# Designing a minibinder against a DUF1330 protein

An arginine sits on a helix of the target, with methionine and proline nearby and a glutamate on a neighbouring loop. What should a binder set against this mix of charge and hydrocarbon? The target is a DUF1330 domain-containing protein from a Rhodospirillaceae bacterium, and the binder has 88 residues. All structures and binding effects here are predicted by computer, not measured at the bench.

Target: MACGYYVVELDVKHPEMMPRYRELIGPTLATFEGDVLAASENITHLEGEPAPLSRAVIIRFPSAEQAVAWFRSDDYAEALSIRDKACISRSYVVEGM

Starting binder: MERILRALEKALGEFGRAMGLDEEGRREAEELLRALREGRFRSAEEVLRRIEELKERNRRMPRNAWHAAVYEDLLDLMAARARKIAAQ

Co-folded model of the target and the binder:
Amino acid sequence: MACGYYVVELDVKHPEMMPRYRELIGPTLATFEGDVLAASENITHLEGEPAPLSRAVIIRFPSAEQAVAWFRSDDYAEALSIRDKACISRSYVVEGM
Amino acid sequence: MERILRALEKALGEFGRAMGLDEEGRREAEELLRALREGRFRSAEEVLRRIEELKERNRRMPRNAWHAAVYEDLLDLMAARARKIAAQ
Repeated sequence: MACGYYVVELDVKHPEMMPRYRELIGPTLATFEGDVLAASENITHLEGEPAPLSRAVIIRFPSAEQAVAWFRSDDYAEALSIRDKACISRSYVVEGM
Repeated sequence: MERILRALEKALGEFGRAMGLDEEGRREAEELLRALREGRFRSAEEVLRRIEELKERNRRMPRNAWHAAVYEDLLDLMAARARKIAAQ
């Protein structure tokens, strides 16, 4: 069964908003079975433009469909709204093997 | 230095409620606060340097990615507050 990976690069612009974001996101990941595989500012840029943002996060879900469903869910909506205000982000979902 | 201490204590309290700070991160943050309380830092710059060391250590240590990310956010918040207070 193919899993799905949510990949996001982000710069945190307003650290003061992050406690609330962290409080909200955890339950949504539990509900949608998201498993955070990486979350780091320790990034080595190898090639391509633009350069990566400051942090990269990889979250595995049971499928790409589940990852997209989580992102678009009512469960995640408030956390996403906070994240959009607190951070500059780029994200996508990749279907795994 | 007392204003920085209080701001960082409050930051730790906020992230304790975020339900993702593990025992290792909490212990390291509490050691930072203890050092502040004991007058071990001469300036905000020294506090910021210590926070950066903690961030670097967090990136190198084997730990759960979720907990590592929460701790990183706490340290970023602490740094932001220390900088703001230092700027008056």

Every substitution is in the binder, and each trial builds on the best design so far, initially the starting sequence.

## Trial 1: F15L and D73E

Problem: Phe15, on the binder's first helix, touches target Met18 and Pro19. Asp73, on its fourth, touches target Met18 and forms salt bridges with Arg22 and Arg55. What follows from F15L and D73E?

Solution: The modelled interface deteriorates sharply, with no reliable pose. Glutamate keeps the charge but may reach too far for both arginines, though the lost ring could also matter.

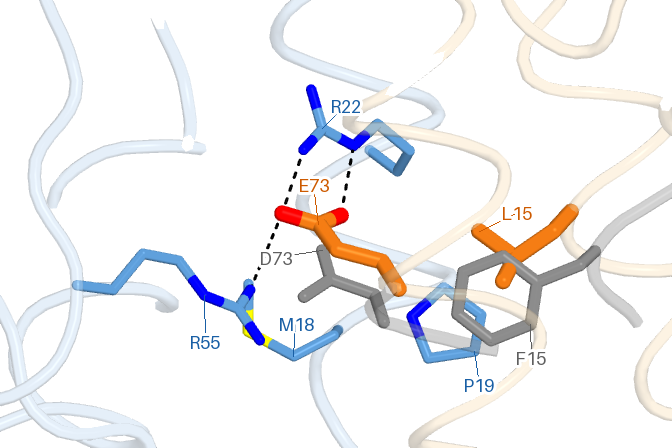
D73E and F15L near target Met18, Pro19, Arg22 and Arg55, with old side chains gray, new ones orange and target residues blue. Throughout, dashed lines are the polar contacts of just the one model drawn; the text goes by what most predictions agree on, which may be fewer bonds.

## Trial 2: E14V and A69I

Problem: Binder Glu14 rests on target Pro19, and the backbone of binder Ala69 hydrogen-bonds to target Arg22. How do the branched side chains of E14V and A69I fare?

Solution: The modelled interface deteriorates, and the binder's placement becomes uncertain. Isoleucine may crowd a close backbone approach.

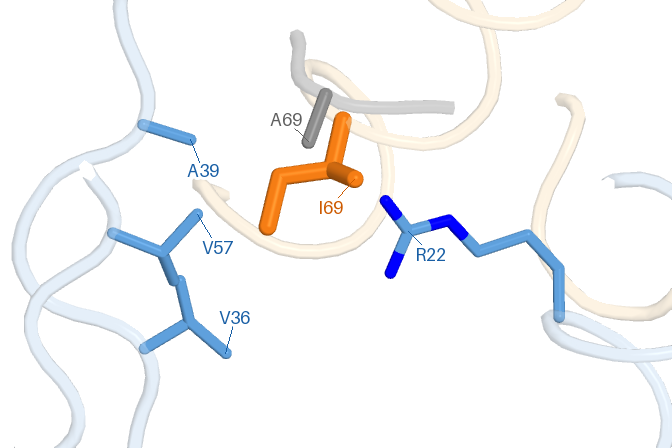
A69I beside target Arg22, Val36 and Ala39.

## Trial 3: A69Y and D73R

Problem: A69Y and D73R change two binder residues that hold target Arg22, by backbone hydrogen bond and salt bridge respectively. What happens?

Solution: No dependable pose emerges, and the modelled interface deteriorates severely. A positive charge facing two arginines probably repels them, and tyrosine may lack room.

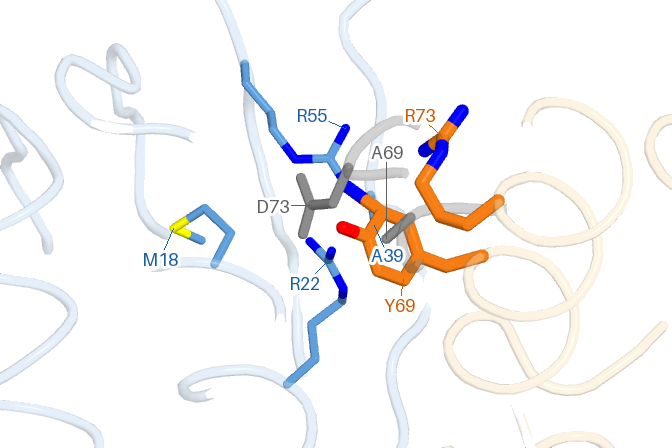
A69Y and D73R near target Met18, Arg22 and Arg55.

## Trial 4: E72R and D73E

Problem: Binder Glu72 lies against the like-charged target Glu41, while binder Asp73 bridges the two arginines. What do E72R and D73E do?

Solution: The modelled interface deteriorates greatly, leaving no trustworthy pose. Arginine should suit Glu41, so suspicion falls on D73E, shared with trial 1 but never tested alone.

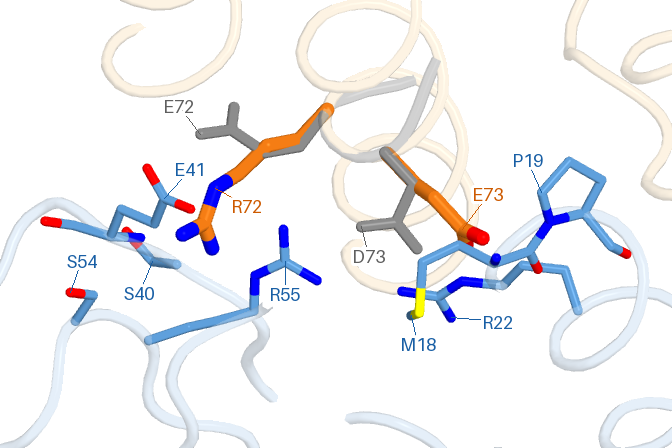
D73E and E72R, laid onto the earlier pose, near target Arg22, Glu41 and Arg55.

## Trial 5: A18L and E72D

Problem: Binder Ala18 touches target Arg22, and Glu72 still faces target Glu41. Do A18L and E72D make a difference?

Solution: The modelled interface is essentially unchanged, so neither is kept. Leu18 touches target Pro19 and Glu23 instead, and Asp72 leaves the likely repulsion in place.

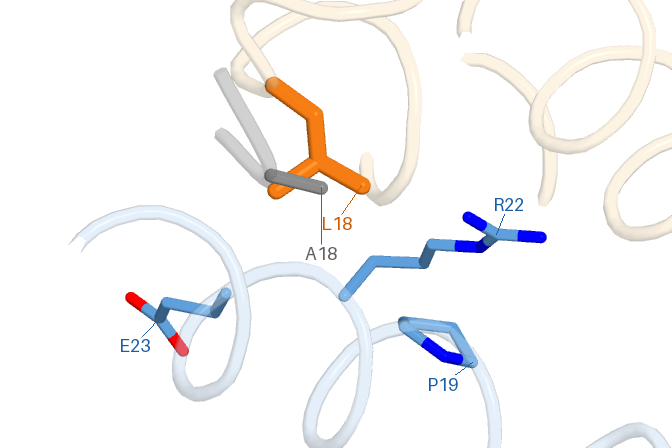
A18L beside target Pro19, Arg22 and Glu23.

## Trial 6: W66F and E72H

Problem: Binder Trp66 covers target Ile25, Gly26, Leu29 and Val36, and Glu72 adjoins target Glu41. What comes of W66F with E72H?

Solution: The modelled interface improves, and both substitutions are carried forward. Phe66 keeps all those contacts except Gly26, while His72 hydrogen-bonds to Glu41. Relieving repulsion is a plausible cause, though the smaller ring may contribute.

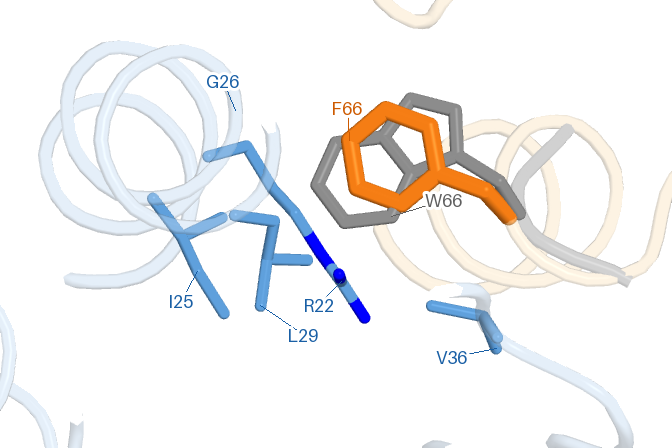
W66F against target Ile25, Gly26, Leu29 and Val36.

## Trial 7: E14Y and R59P

Problem: Binder Glu14 touches target Pro19, near the negative Glu16. Arg59, on the binder's third helix, contacts target Asn42. Where do E14Y and R59P lead?

Solution: The modelled interface deteriorates steeply, and no pose is convincing. Proline lacks an amide hydrogen and may disrupt the third helix.

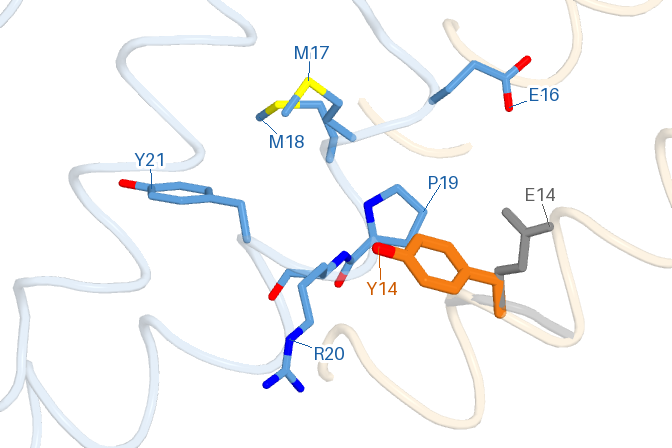
E14Y, laid onto the earlier pose, near target Glu16 and Pro19.

## Trial 8: F15M and A65P

Problem: Binder Phe15 now meets target Met18, Pro19 and Arg22, and binder Ala65 meets the target's strand at Val36 and Ala38. What is the effect of F15M and A65P?

Solution: This pair joins the best design so far, as the modelled interface improves. Met15 keeps the ring's partners, Pro65 adds target Leu37, and binder Met19 reaches target Gly26, although binder Asp76 loses its salt bridge to target Arg55. Proline often suits the beginning of a helix, and may steady the fourth helix against the strand.

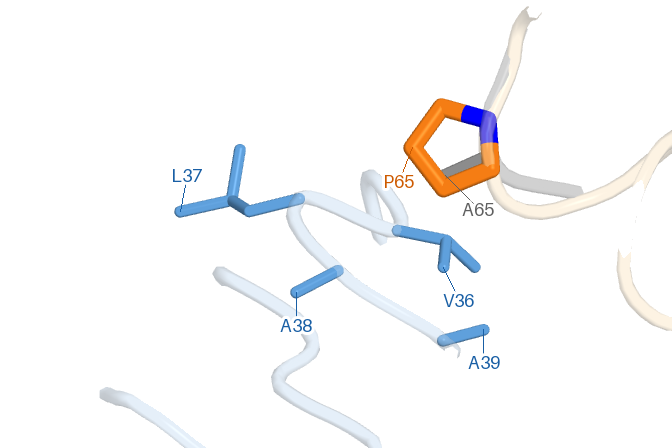
A65P along target Val36, Leu37 and Ala38.

## Trial 9: A18L and A80G

Problem: Binder Ala18 rests on target Arg22, and binder Ala80 only grazes target Pro15. How does A18L fare with A80G?

Solution: The modelled interface deteriorates badly and the pose is unresolved. A18L was tolerated in trial 5, so glycine loosening the fourth helix is a reasonable suspect, although the background has changed.

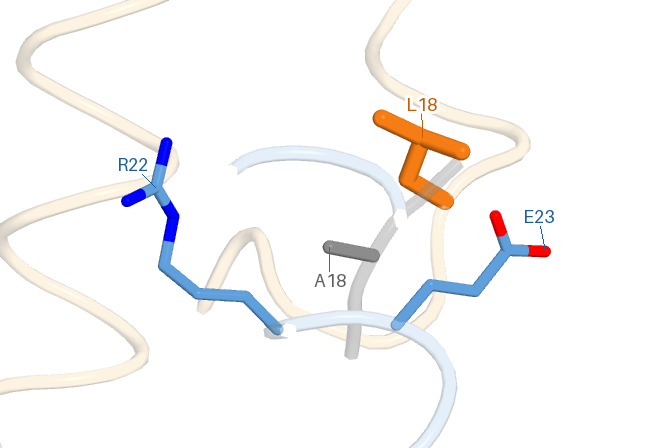
A18L near target Arg22 and Glu23.

## Trial 10: R17V and P65M

Problem: Binder Arg17 brushes target Glu23, while Pro65 lies along target Val36, Leu37 and Ala38. What do R17V and P65M bring?

Solution: A large deterioration of the modelled interface, without a credible pose. Methionine may be too long against the strand, and valine is a poor helix former.

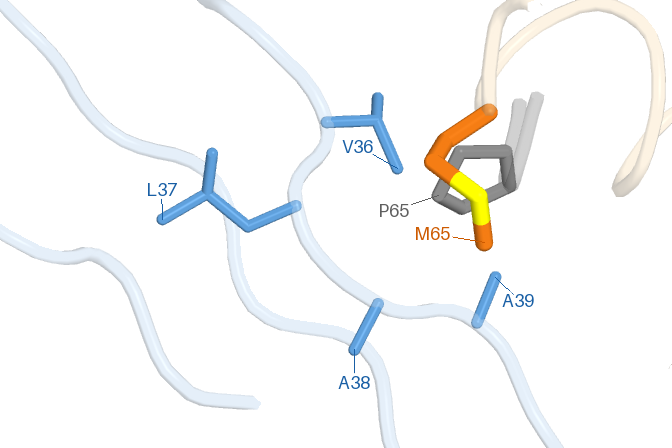
P65M beside target Val36, Leu37 and Ala38.

## Trial 11: F66L and L77F

Problem: Binder Phe66 contacts target Ile25 and Val36, and binder Leu77 contacts target Pro15, Glu16 and Pro19. What if F66L and L77F trade their side chains?

Solution: The modelled interface deteriorates heavily, with no secure placement. The overall composition is the same, so shape probably matters at one or both sites.

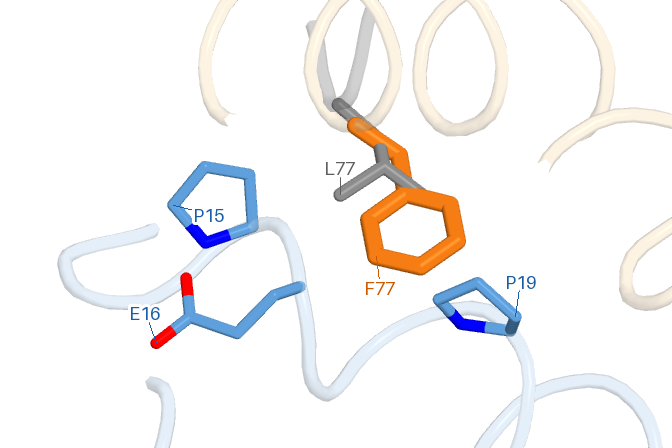
L77F near target Pro15, Glu16 and Pro19.

## Trial 12: H72N and L77I

Problem: Binder His72 leans on target Glu41, and Leu77 on target Pro15, Glu16 and Pro19. How are H72N and L77I received?

Solution: No reliable pose is found, and the modelled interface deteriorates sharply. Asparagine offers less packing surface, and isoleucine's branch near the backbone may fit the prolines poorly.

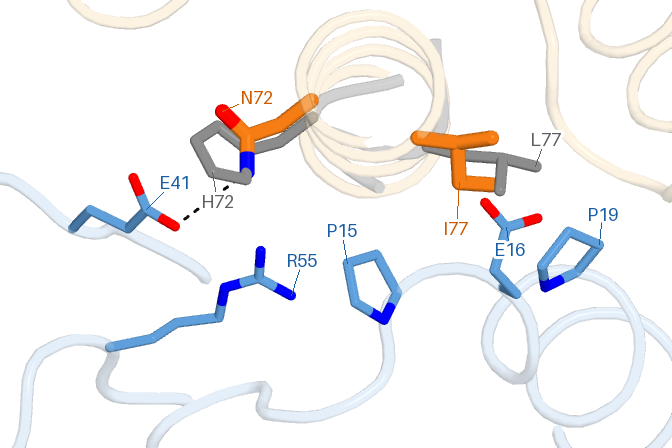
L77I and H72N near target Pro15, Pro19, Glu41 and Arg55.

## Trial 13: M19G and H72M

Problem: Met19, in a binder loop, touches target Gly26 and Pro27, while His72 sits against target Glu41. What results from M19G and H72M?

Solution: The modelled interface improves, and both are retained. Gly19 just skims target Arg22, and Met72 still contacts Glu41. Binder Ala18 gains target Pro19 and Glu23, and binder Arg59 exchanges target Asn42 for a salt bridge with Glu41. Perhaps the trimmed loop lets the first helix settle, but either substitution could be responsible.

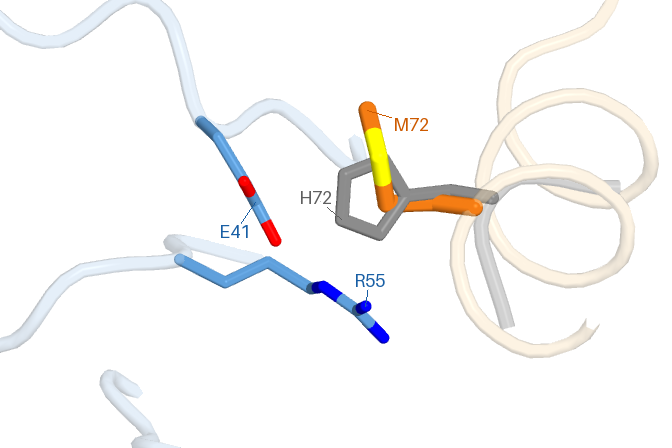
H72M beside target Glu41 and Arg55.

## Trial 14: V70I and D76S

Problem: Binder Val70 touches target Arg22. Binder Asp76 touches target Pro15 and again bridges to Arg55, close to the negative Glu41. What do V70I and D76S do?

Solution: The modelled interface deteriorates greatly. Ile70 keeps Arg22 and Ser76 keeps Pro15, but the salt bridge goes and binder Phe66 loses target Leu29. The missing charge may matter, though trial 8 improved without that bridge.

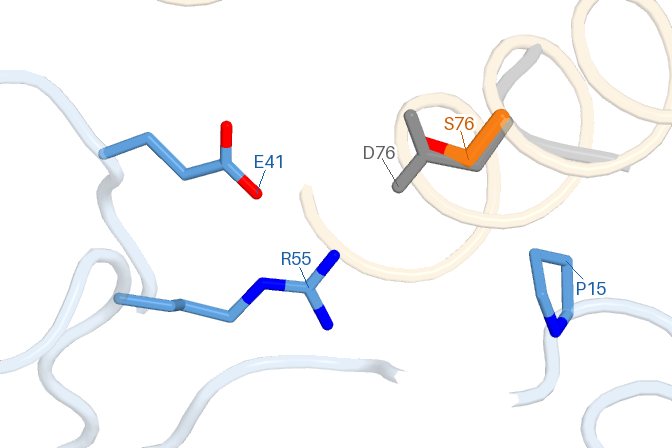
D76S near target Pro15, Glu41 and Arg55.

## Trial 15: F66W and V70Q

Problem: Binder Phe66 covers target Ile25, Leu29 and Val36, with Val70 against target Arg22. How does the design respond to F66W and V70Q?

Solution: The modelled interface deteriorates severely. Trp66 regains target Gly26 and Gln70 keeps Arg22, while binder Ala18 loses target Pro19. These small contact changes do not explain so large a drop.

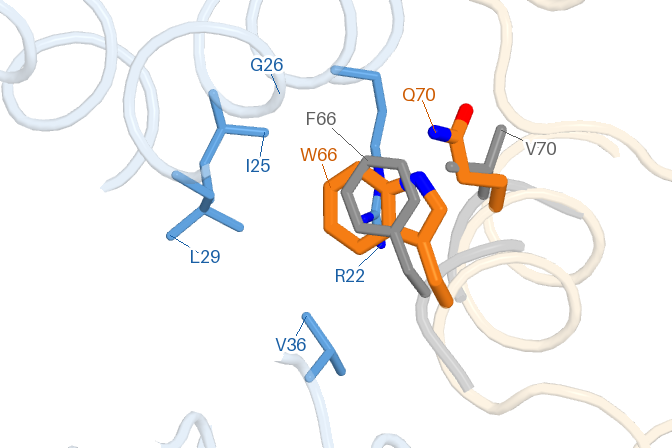
F66W and V70Q near target Arg22, Ile25, Gly26, Leu29 and Val36.

## Trial 16: R59N and M72L

Problem: Binder Arg59 forms a salt bridge with target Glu41, which Met72 also touches. What changes with R59N and M72L?

Solution: The modelled interface holds about level, and the best design so far stands. Asn59 touches target Asn42, and Leu72 touches target Glu41 and Arg55. Binder Lys55 picks up the bridge to Glu41, which may compensate.

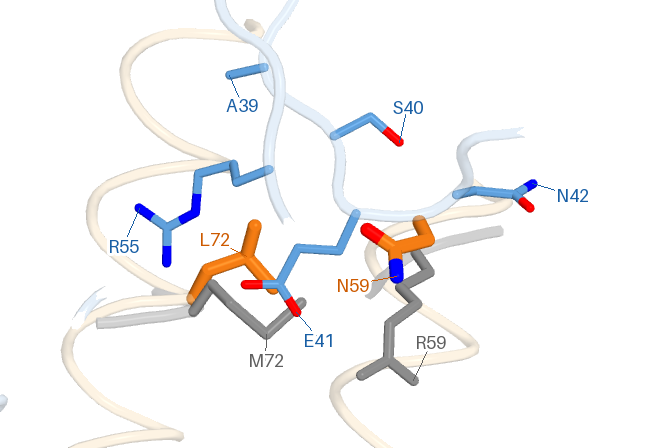
R59N and M72L near target Glu41, Asn42 and Arg55.

## Trial 17: P65Y and D76I

Problem: Binder Pro65 spans target Val36 through Ala39, and Asp76 meets target Pro15 and Arg55. What follows from P65Y and D76I?

Solution: The modelled interface deteriorates steeply. Tyr65 keeps only Val36 and Ala39, Ile76 keeps only Pro15, and the binder's first helix sheds contacts with target Pro19 and Arg22. Tyrosine's bulk may shift the binder, compounding the lost salt bridge.

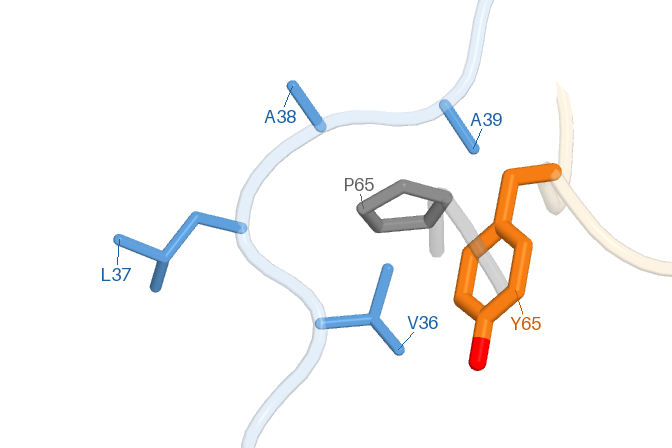
P65Y along target Val36, Leu37, Ala38 and Ala39.

## Trial 18: F66M and D76N

Problem: Binder Phe66 lies on target Ile25, Leu29 and Val36, and Asp76 pairs with target Arg55. How do F66M and D76N fare?

Solution: The pose becomes uncertain and the modelled interface deteriorates heavily. Losing the flat ring, the negative charge, or both could account for it.

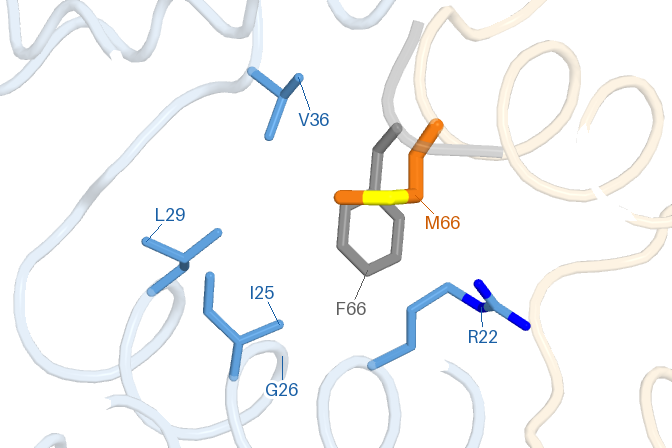
F66M beside target Ile25, Leu29 and Val36.

## What this target wants

The best design comes from trial 13 and carries F15M, M19G, A65P, W66F and E72M. Its modelled interface is confidently placed and greatly improved over the start.

Final binder: MERILRALEKALGEMGRAGGLDEEGRREAEELLRALREGRFRSAEEVLRRIEELKERNRRMPRNPFHAAVYMDLLDLMAARARKIAAQ

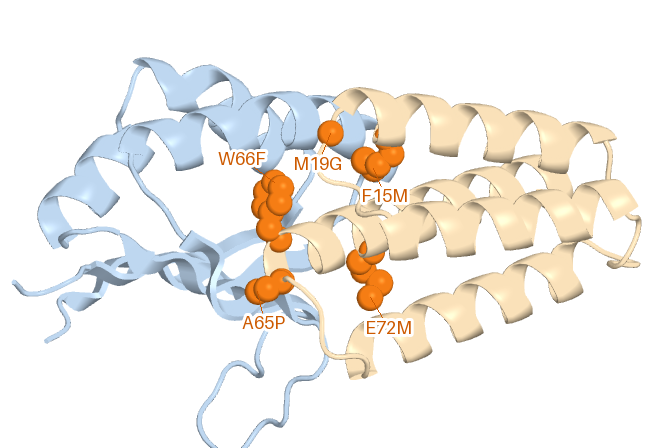
The final complex, target pale blue and binder pale orange, with side chains that differ from the start as orange spheres.

Substitutions always came in pairs, so single-position preferences are inferences. The predictions favor an interface carried mainly by the binder's fourth helix: compact Pro65 on the target's Val36 to Ala39 strand, aromatic Phe66 on target Ile25, Leu29 and Val36, Val70 against target Arg22, and Leu77 over target Pro15 and Pro19. On the binder's first helix, Met15 and Ala18 add packing around target Pro19 and Arg22, followed by a glycine in the loop.

They also favor short acids at binder positions 73 and 76, with Asp73 bridging target Arg22 and Arg55 and Asp76 joining Arg55. Target Glu41 appears best met by methionine or leucine at binder position 72, with a positive partner nearby. The changes to avoid, by these predictions, are bulk at binder positions 65 and 69, loss of the ring at 66, lengthening or reversing the charge at 73, neutralizing 76, and proline or glycine where they could unsettle a helix.